Interviewer: How does a nanobody cover a largely helical site where oily side chains lie among polar and charged ones, which are costly to take out of water? Our target is a PRD domain-containing protein from Clostridioides.

Target sequence: MDTRIMMLYHTGMIDKSTKDYLIYVINQLEAKGFDKESDNMARMITHFAMAISRQQQGKVIDEMDSFLFEDIKNNENYEQAKNLWDEMNLKLSIEFNENEVRFMVLHLSTLIGDK

Starting nanobody: AVQLQASGGGFVQPGGSLRLSCAASGFLPNVLISGWFRQAPGKEREFVSAIREATGSTYYADSVKGRFTISRDNSKNTVYLQMNSLRAEDTATYYCARLDLLRDPYYYIPWLKEVWGQGTQVTVSS

In silico complex, binder last:
């Protein structure tokens, strides 16, 4: 059981559908060989949970630094991270804006780099 | 590093009361949520109660609503769980936990780190 997700859910920071979706995502990533106990998994899932909540509330975060975005595009895992995001996004019921997608791809490329 | 110390467990008869404490020591970053979980032998860990640091709003599992009360001291270094009208099914090891808001030092992206205390045993039996 992911205690982060349960605390966020029971305090109303994410709804039940978000909780169920994120648990599904963790299980799918574990089935692909990612370590669900890694720090990078924790960072990704935490960010993902808060990002979904922001999209549901119409809230935004600061635009990604242009230098950071160039670093991400040049990362050897960038294409694999984009593909992984597209796969995860198929089951996501809410639309992410471009800036949020960039941060998700950052987290996913970092997670892929653990392998 | 933050360390959490849970205390106040014990043996109590049904209908009795206990008060658990969770004291934090070390550097205290921006705390988002403090809470209590419990685990009975052979069962999964389950949510008991939580408090949102920023608002002071409190939350409870359905099984403990009206009987348990979570609170914190003025320094926000200690969180309490007042357990009244205890039942045999409340028997478990109780764990306190926090979600601390941290920033990745390389990309400055926020993330939530869970921090756990060691458990304290609560036994409710006639």
């Amino acid at each position: 059981m992911d205690t982060r997700i349960m605390m966020l859910y029971h305090t109303g920071m994410i709804d039940k559908s978000t909780k169920d979706y994120l648990i599904y995502v963790i299980n799918q990533l574990e089935a692909k060989g990612f370590d669900k106990e890694s720090d990078n998994m924790a960072r990704m899932i935490t960010h993902f949970a808060m990002a979904i909540s922001r999209q549901q509330q119409g809230k935004v975060i600061d635009e990604m630094d242009s230098f950071l975005f160039e670093d991400i595009k040049n990362n050897e895992n960038y294409e694999q991270a984009k593909n992984l995001w597209d796969e995860m996004n198929l089951k996501l019921s809410i639309e992410f804006n471009e800036n949020e997608v960039r941060f998700m791809v950052l987290h996913l490329s970092t997670l892929i780099g653990d392998k | 590093a933050v360390q959490l110390q849970a205390s106040g467990g014990g043996f109590v008869q049904p209908g009795g009361s206990l008060r658990l404490s969770c004291a934090a020591s070390g550097f205290l970053p921006n705390v988002l949520i403090s809470g209590w979980f419990r685990q009975a032998p052979g069962k999964e860990r389950e949510f008991v109660s939580a408090i949102r640091e920023a608002t002071g709003s409190t939350y409870y599992a359905d099984s403990v609503k009206g009987r348990f009360t979570i609170s914190r001291d003025n320094s926000k270094n200690t969180v309490y769980l007042q357990m009244n009208s205890l039942r045999a099914e409340d028997t478990a090891t109780y764990y306190c936990a926090r979600l601390d808001l941290l920033r990745d030092p390389y990309y400055y992206i926020p993330w939530l780190k869970e921090v756990w205390g060691q458990g304290t045993q609560v036994t409710v039996s006639s």

Designer: It needs complementary shape and chemistry. Every structure and binding effect we discuss is computed, not measured. Numbering runs sequentially along each chain, and the parent is the best design so far.

Interviewer: W111 in the binder's CDR3 rests against target R43. Does W111→E compromise binding relative to the parent?

Designer: Yes, it is predicted to, and the mutant cannot be placed reliably on the target. Glutamate could pair with arginine, but that apparently doesn't replace a broad ring lying against it.

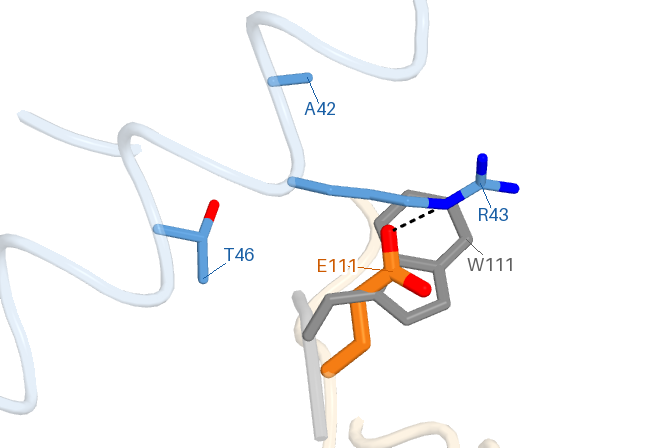
W111→E beside target A42, R43 and T46, with the old side chain gray, the new one orange and target residues blue. Dashes in these pictures mark polar contacts in a single prediction; the text counts only contacts that most of the models share.

Interviewer: R52 in CDR2 touches target T11 and M13 and hydrogen-bonds to the T11 backbone. Is R52→F an improvement?

Designer: No, a large predicted regression, with no dependable binding geometry. Phenylalanine lacks arginine's flexible reach and hydrogen-bond donors, either of which may matter.

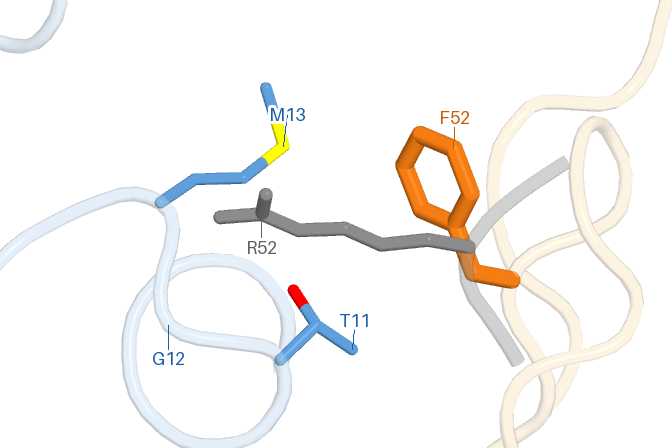
R52→F beside target T11, G12 and M13.

Interviewer: I109 in CDR3 meets target F103. Following I109→L, how does the binder compare with the parent?

Designer: It is predicted to bind better and becomes the parent. Leucine meets the same F103, so the contacts alone don't explain the gain. Moving the side chain's branch outward may improve its fit against the ring.

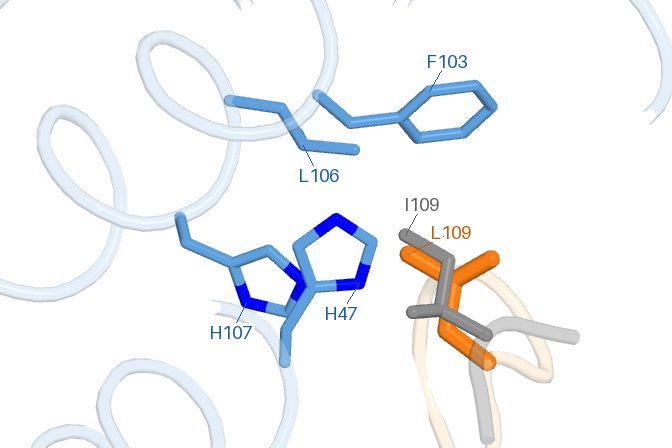
I109→L among target H47, F103, L106 and H107.

Interviewer: A50 in CDR2 just grazes target T11. Does A50→S tend to improve or spoil binding?

Designer: It spoils predicted binding badly, leaving the complex uncertain. The added hydroxyl is small, but it may crowd a tight space or lose water without finding a partner.

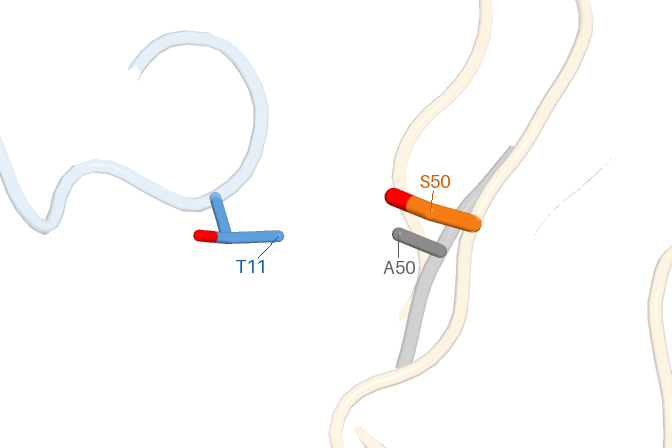
A50→S beside target T11.

Interviewer: In this parent, the binder's R52 still lies against target T11 and M13. Would R52→S strengthen the grip?

Designer: No, the modelled grip is much weaker, and no trustworthy arrangement emerges. Since both an aromatic and a small polar replacement fare poorly, I infer that the position suits arginine's combination of length and polarity.

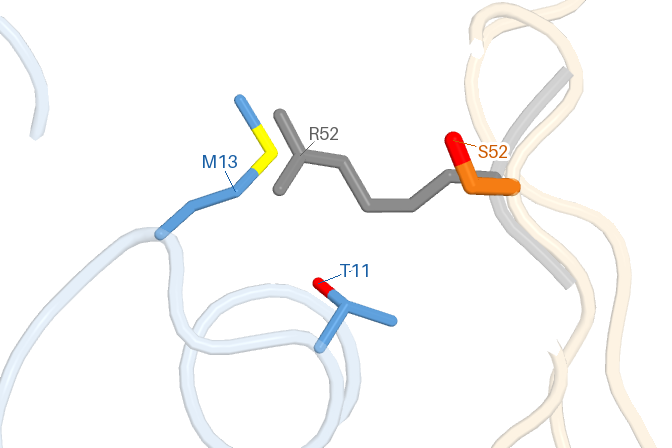
R52→S beside target T11 and M13.

Interviewer: The binder's W111 now spans target D39, A42, R43 and T46. Does W111→Q lose affinity?

Designer: Yes, much of the predicted affinity is lost. Glutamine only brushes R43 and T46. The binder's Y107 also leaves target L68 and L106 for R43, while its neighbour Y108 picks up L68. Tryptophan probably both covers the surface and organizes the loop.

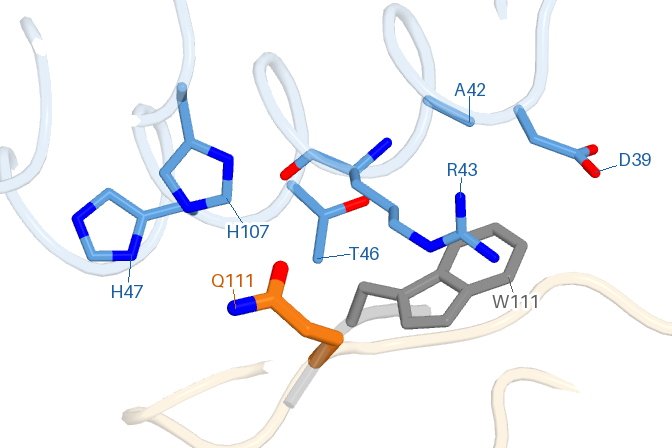
W111→Q among target D39, A42, R43 and T46.

Interviewer: Y59 in CDR2 contacts target H10 and T11, hydrogen-bonding to the latter's backbone. D104 in CDR3 forms a salt bridge with target R43. Does Y59→S/D104→P compromise binding?

Designer: Yes, severely in the prediction, which cannot position the mutant with confidence. Losing the ring, losing the charge or constraining the loop with proline could each contribute, and this pair doesn't separate them.

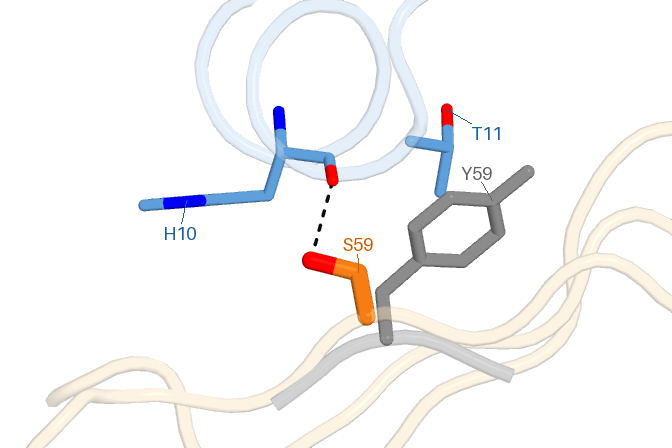
Y59→S beside target H10 and T11.

Interviewer: In CDR3, P105 skims target R43 and L109 sits against target F103. Is P105→R/L109→I an improvement?

Designer: No, a predicted regression. The new arginine finds no lasting partner, the isoleucine touches target F103 and L106, and the binder's W111 loses target T46. Undoing the earlier leucine gain probably contributes, while the effect of replacing proline remains unclear.

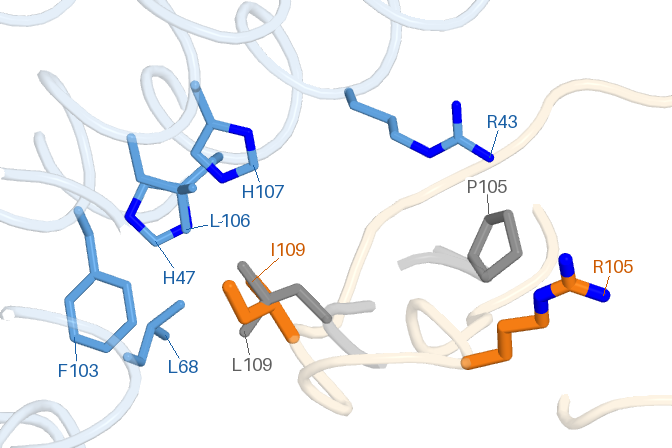
P105→R/L109→I with target R43, L68, F103 and L106.

Interviewer: I33 in CDR1 nestles against target M7, L8 and T11. Following I33→K, how does the binder compare?

Designer: It is expected to bind far worse than the parent, and its placement is unresolved. Lysine likely brings a charge into a mostly nonpolar patch with nothing to balance it.

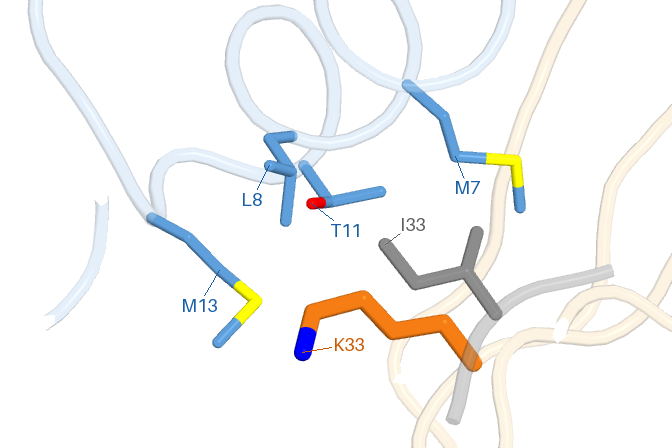
I33→K among target M7, L8, T11 and M13.

Interviewer: Neither Y106 nor Y108 in CDR3 touches the target consistently. Could you tell me whether Y106→R/Y108→G improves or spoils binding?

Designer: It improves predicted binding, and both mutations carry forward. R106 lightly touches target T110, G108 has no regular partner, and framework F37 loses target M6. That hardly explains a gain. Shedding bulky rings or adding glycine's flexibility might help the loop settle, but neither mutation can take sole credit.

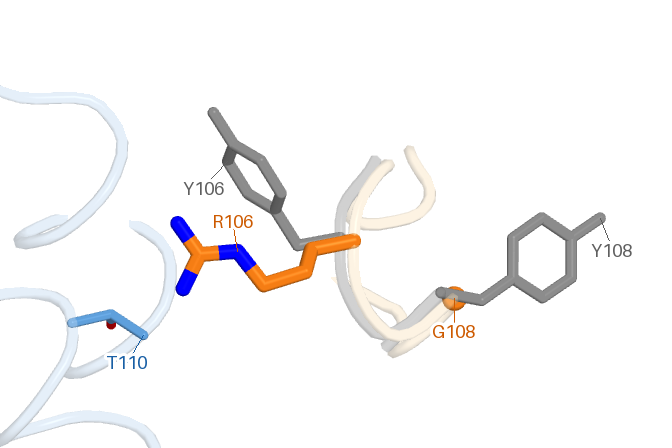
Y106→R/Y108→G with target T110.

Interviewer: The binder's R103, also in CDR3, has no persistent target contact. Would R103→I strengthen the grip?

Designer: Yes, modelled binding strengthens, making this the parent. Isoleucine also stays off the target, but binder F37 regains target M6 and binder Y107 reaches target T110. The benefit seems indirect, perhaps through loop shape or reduced positive charge.

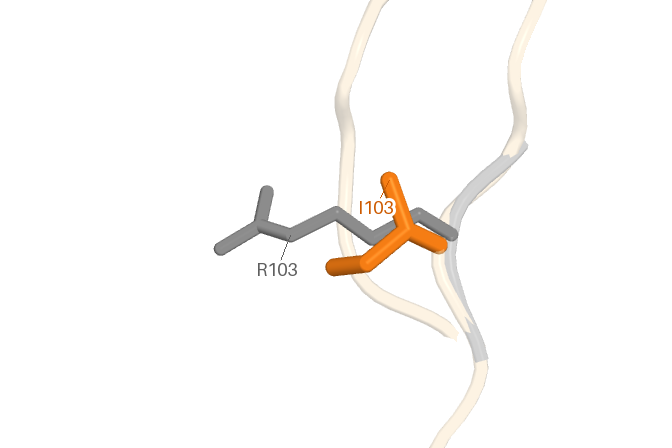
R103→I, with no target residue close enough to be drawn.

Interviewer: L112 in CDR3 fits against target L8 and T46, and its backbone hydrogen-bonds to T46. Does L112→Q lose affinity?

Designer: Yes, computed affinity falls sharply, without a reliable bound structure. Glutamine could in principle keep a backbone bond, so the likelier problem is a polar amide where leucine supplies nonpolar packing.

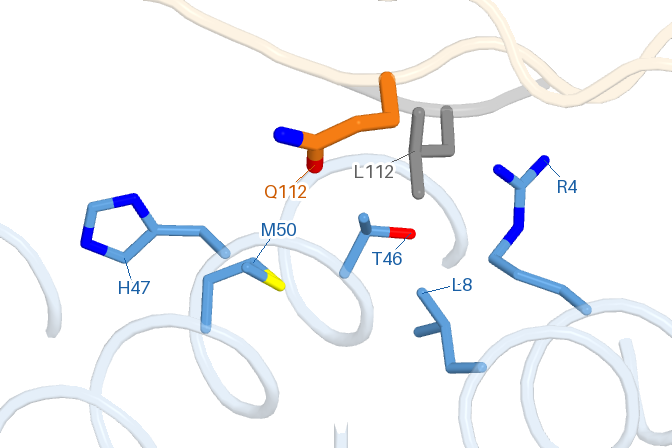
L112→Q among target R4, L8, T46, H47 and M50.

Interviewer: The binder's Y59 currently leans on target H10 and T11. Does Y59→S alone compromise binding?

Designer: Yes, predicted binding suffers. Serine touches H10 and hydrogen-bonds to its backbone, but gives up T11. Elsewhere, binder F37 loses target M6 and binder L112 loses its bond to target T46. The new hydrogen bond apparently cannot repay the ring's lost coverage.

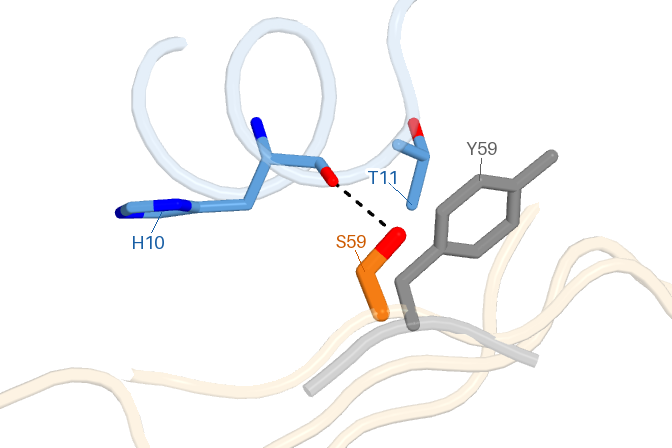
Y59→S next to target H10 and T11.

Interviewer: Binder W111 covers target D39, A42 and R43, while binder L112 holds target L8 and T46. Is W111→Y/L112→W an improvement?

Designer: No, a large computed regression. Tyrosine keeps only R43. W112 retains leucine's contacts and adds target M13 and M50, while binder L32 loses M13 and binder Y59 regains its bond to target T11. Reduced coverage at 111 or crowding at 112 could be responsible. Touching more residues need not mean fitting better.

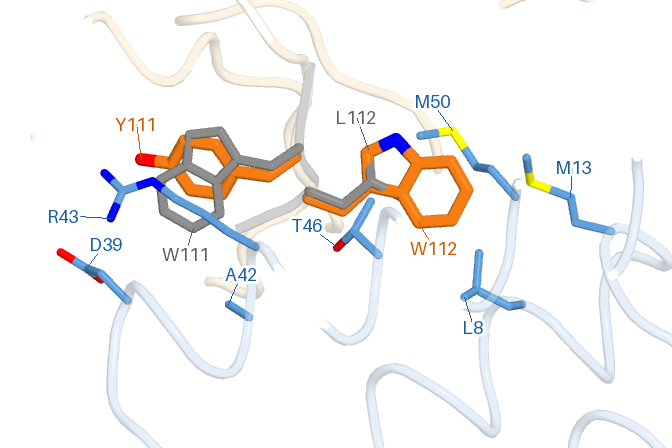
W111→Y/L112→W among target L8, M13, D39, A42, R43, T46 and M50.

Interviewer: R98 in CDR3 makes glancing contact with target M7. Following R98→E, how does the binder compare?

Designer: It is predicted to bind comparably, so the parent stays. Glutamate grazes M7 too, although binder I33 loses target L8. Tolerating a reversal suggests that charge matters little here.

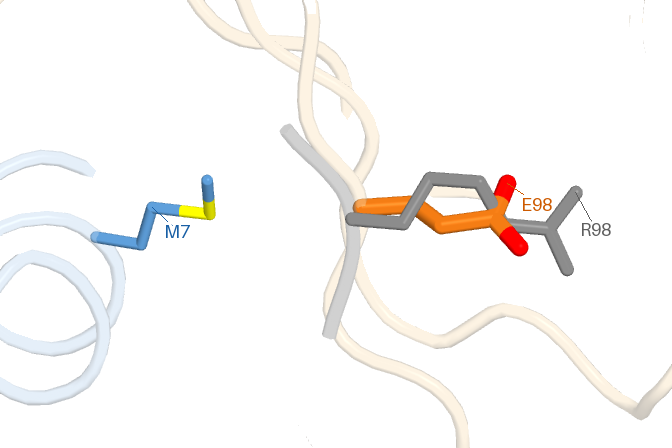
R98→E beside target M7.

Interviewer: Y107 in CDR3 lies against target L68, L106 and T110. Does Y107→F tend to improve or spoil binding?

Designer: It improves modelled binding and is kept. Phenylalanine has the same partners, though binder F37 loses target M6. Removing the hydroxyl probably makes the ring cheaper to bury beside the leucines.

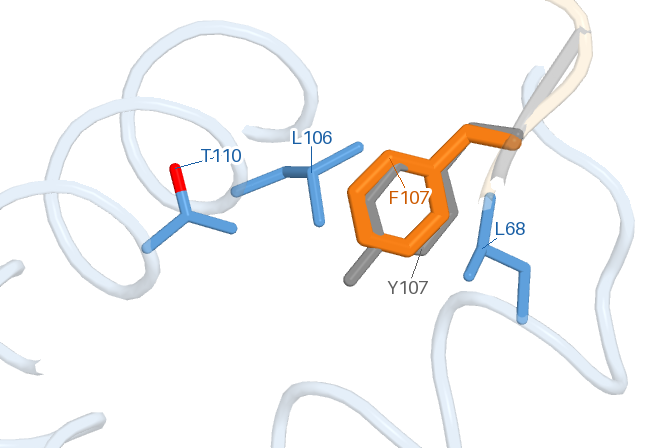
Y107→F among target L68, L106 and T110.

Interviewer: R106 in CDR3 now hydrogen-bonds to target N40, but sits near the similarly charged target R43. Would R106→D strengthen the grip?

Designer: No, the predicted grip weakens greatly. Aspartate forms no stable contact, even with R43. It is probably too short to replace arginine, whose reach to N40 seems to outweigh the repulsion.

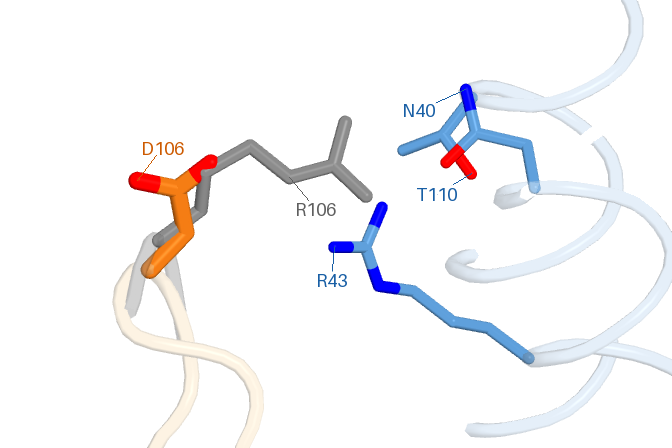
R106→D with target N40, R43 and T110.

Interviewer: Which design comes out best overall?

Designer: The one carrying R103→I/Y106→R/Y107→F/Y108→G/I109→L, all in CDR3. It is predicted to bind far better than the start, with a confidently modelled interface.

Its sequence is: AVQLQASGGGFVQPGGSLRLSCAASGFLPNVLISGWFRQAPGKEREFVSAIREATGSTYYADSVKGRFTISRDNSKNTVYLQMNSLRAEDTATYYCARLDLLIDPRFGLPWLKEVWGQGTQVTVSS

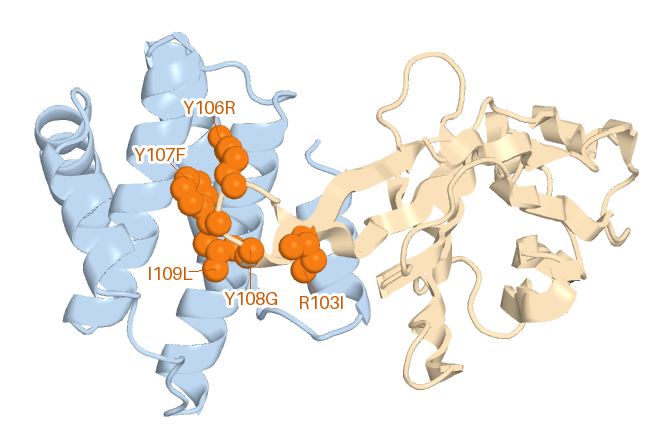
The final complex, with the target pale blue, the binder pale orange and side chains that differ from the start as orange spheres.

Interviewer: What does this target want from a binder?

Designer: The predictions favor nonpolar side chains around target M7 and L8, supplied by binder I33 and L112. Nearby, they favor the binder's long R52 over target T11 and M13, its aromatic Y59 over target H10 and T11, and a small alanine at position 50. Binder L99, F37, F47 and W116 also cover this helix, though no mutant tests them.

Around target D39 to R43, they favor the broad ring of binder W111 and the hydrogen-bonding reach of R106. Salt bridges join binder D104 to target R43 and binder K113 to target D39, but their individual value is unknown. The patch of target L68, F103 and L106 suits phenylalanine at binder position 107 and leucine at 109. Loop positions without target contacts also deserve attention, as binder I103 shows.

The predictions argue against putting polar groups at binder positions 33, 50 or 112, shrinking the rings at 59 and 111, or replacing R52. They also warn against trading an existing contact for an acidic side chain merely because a target arginine is nearby.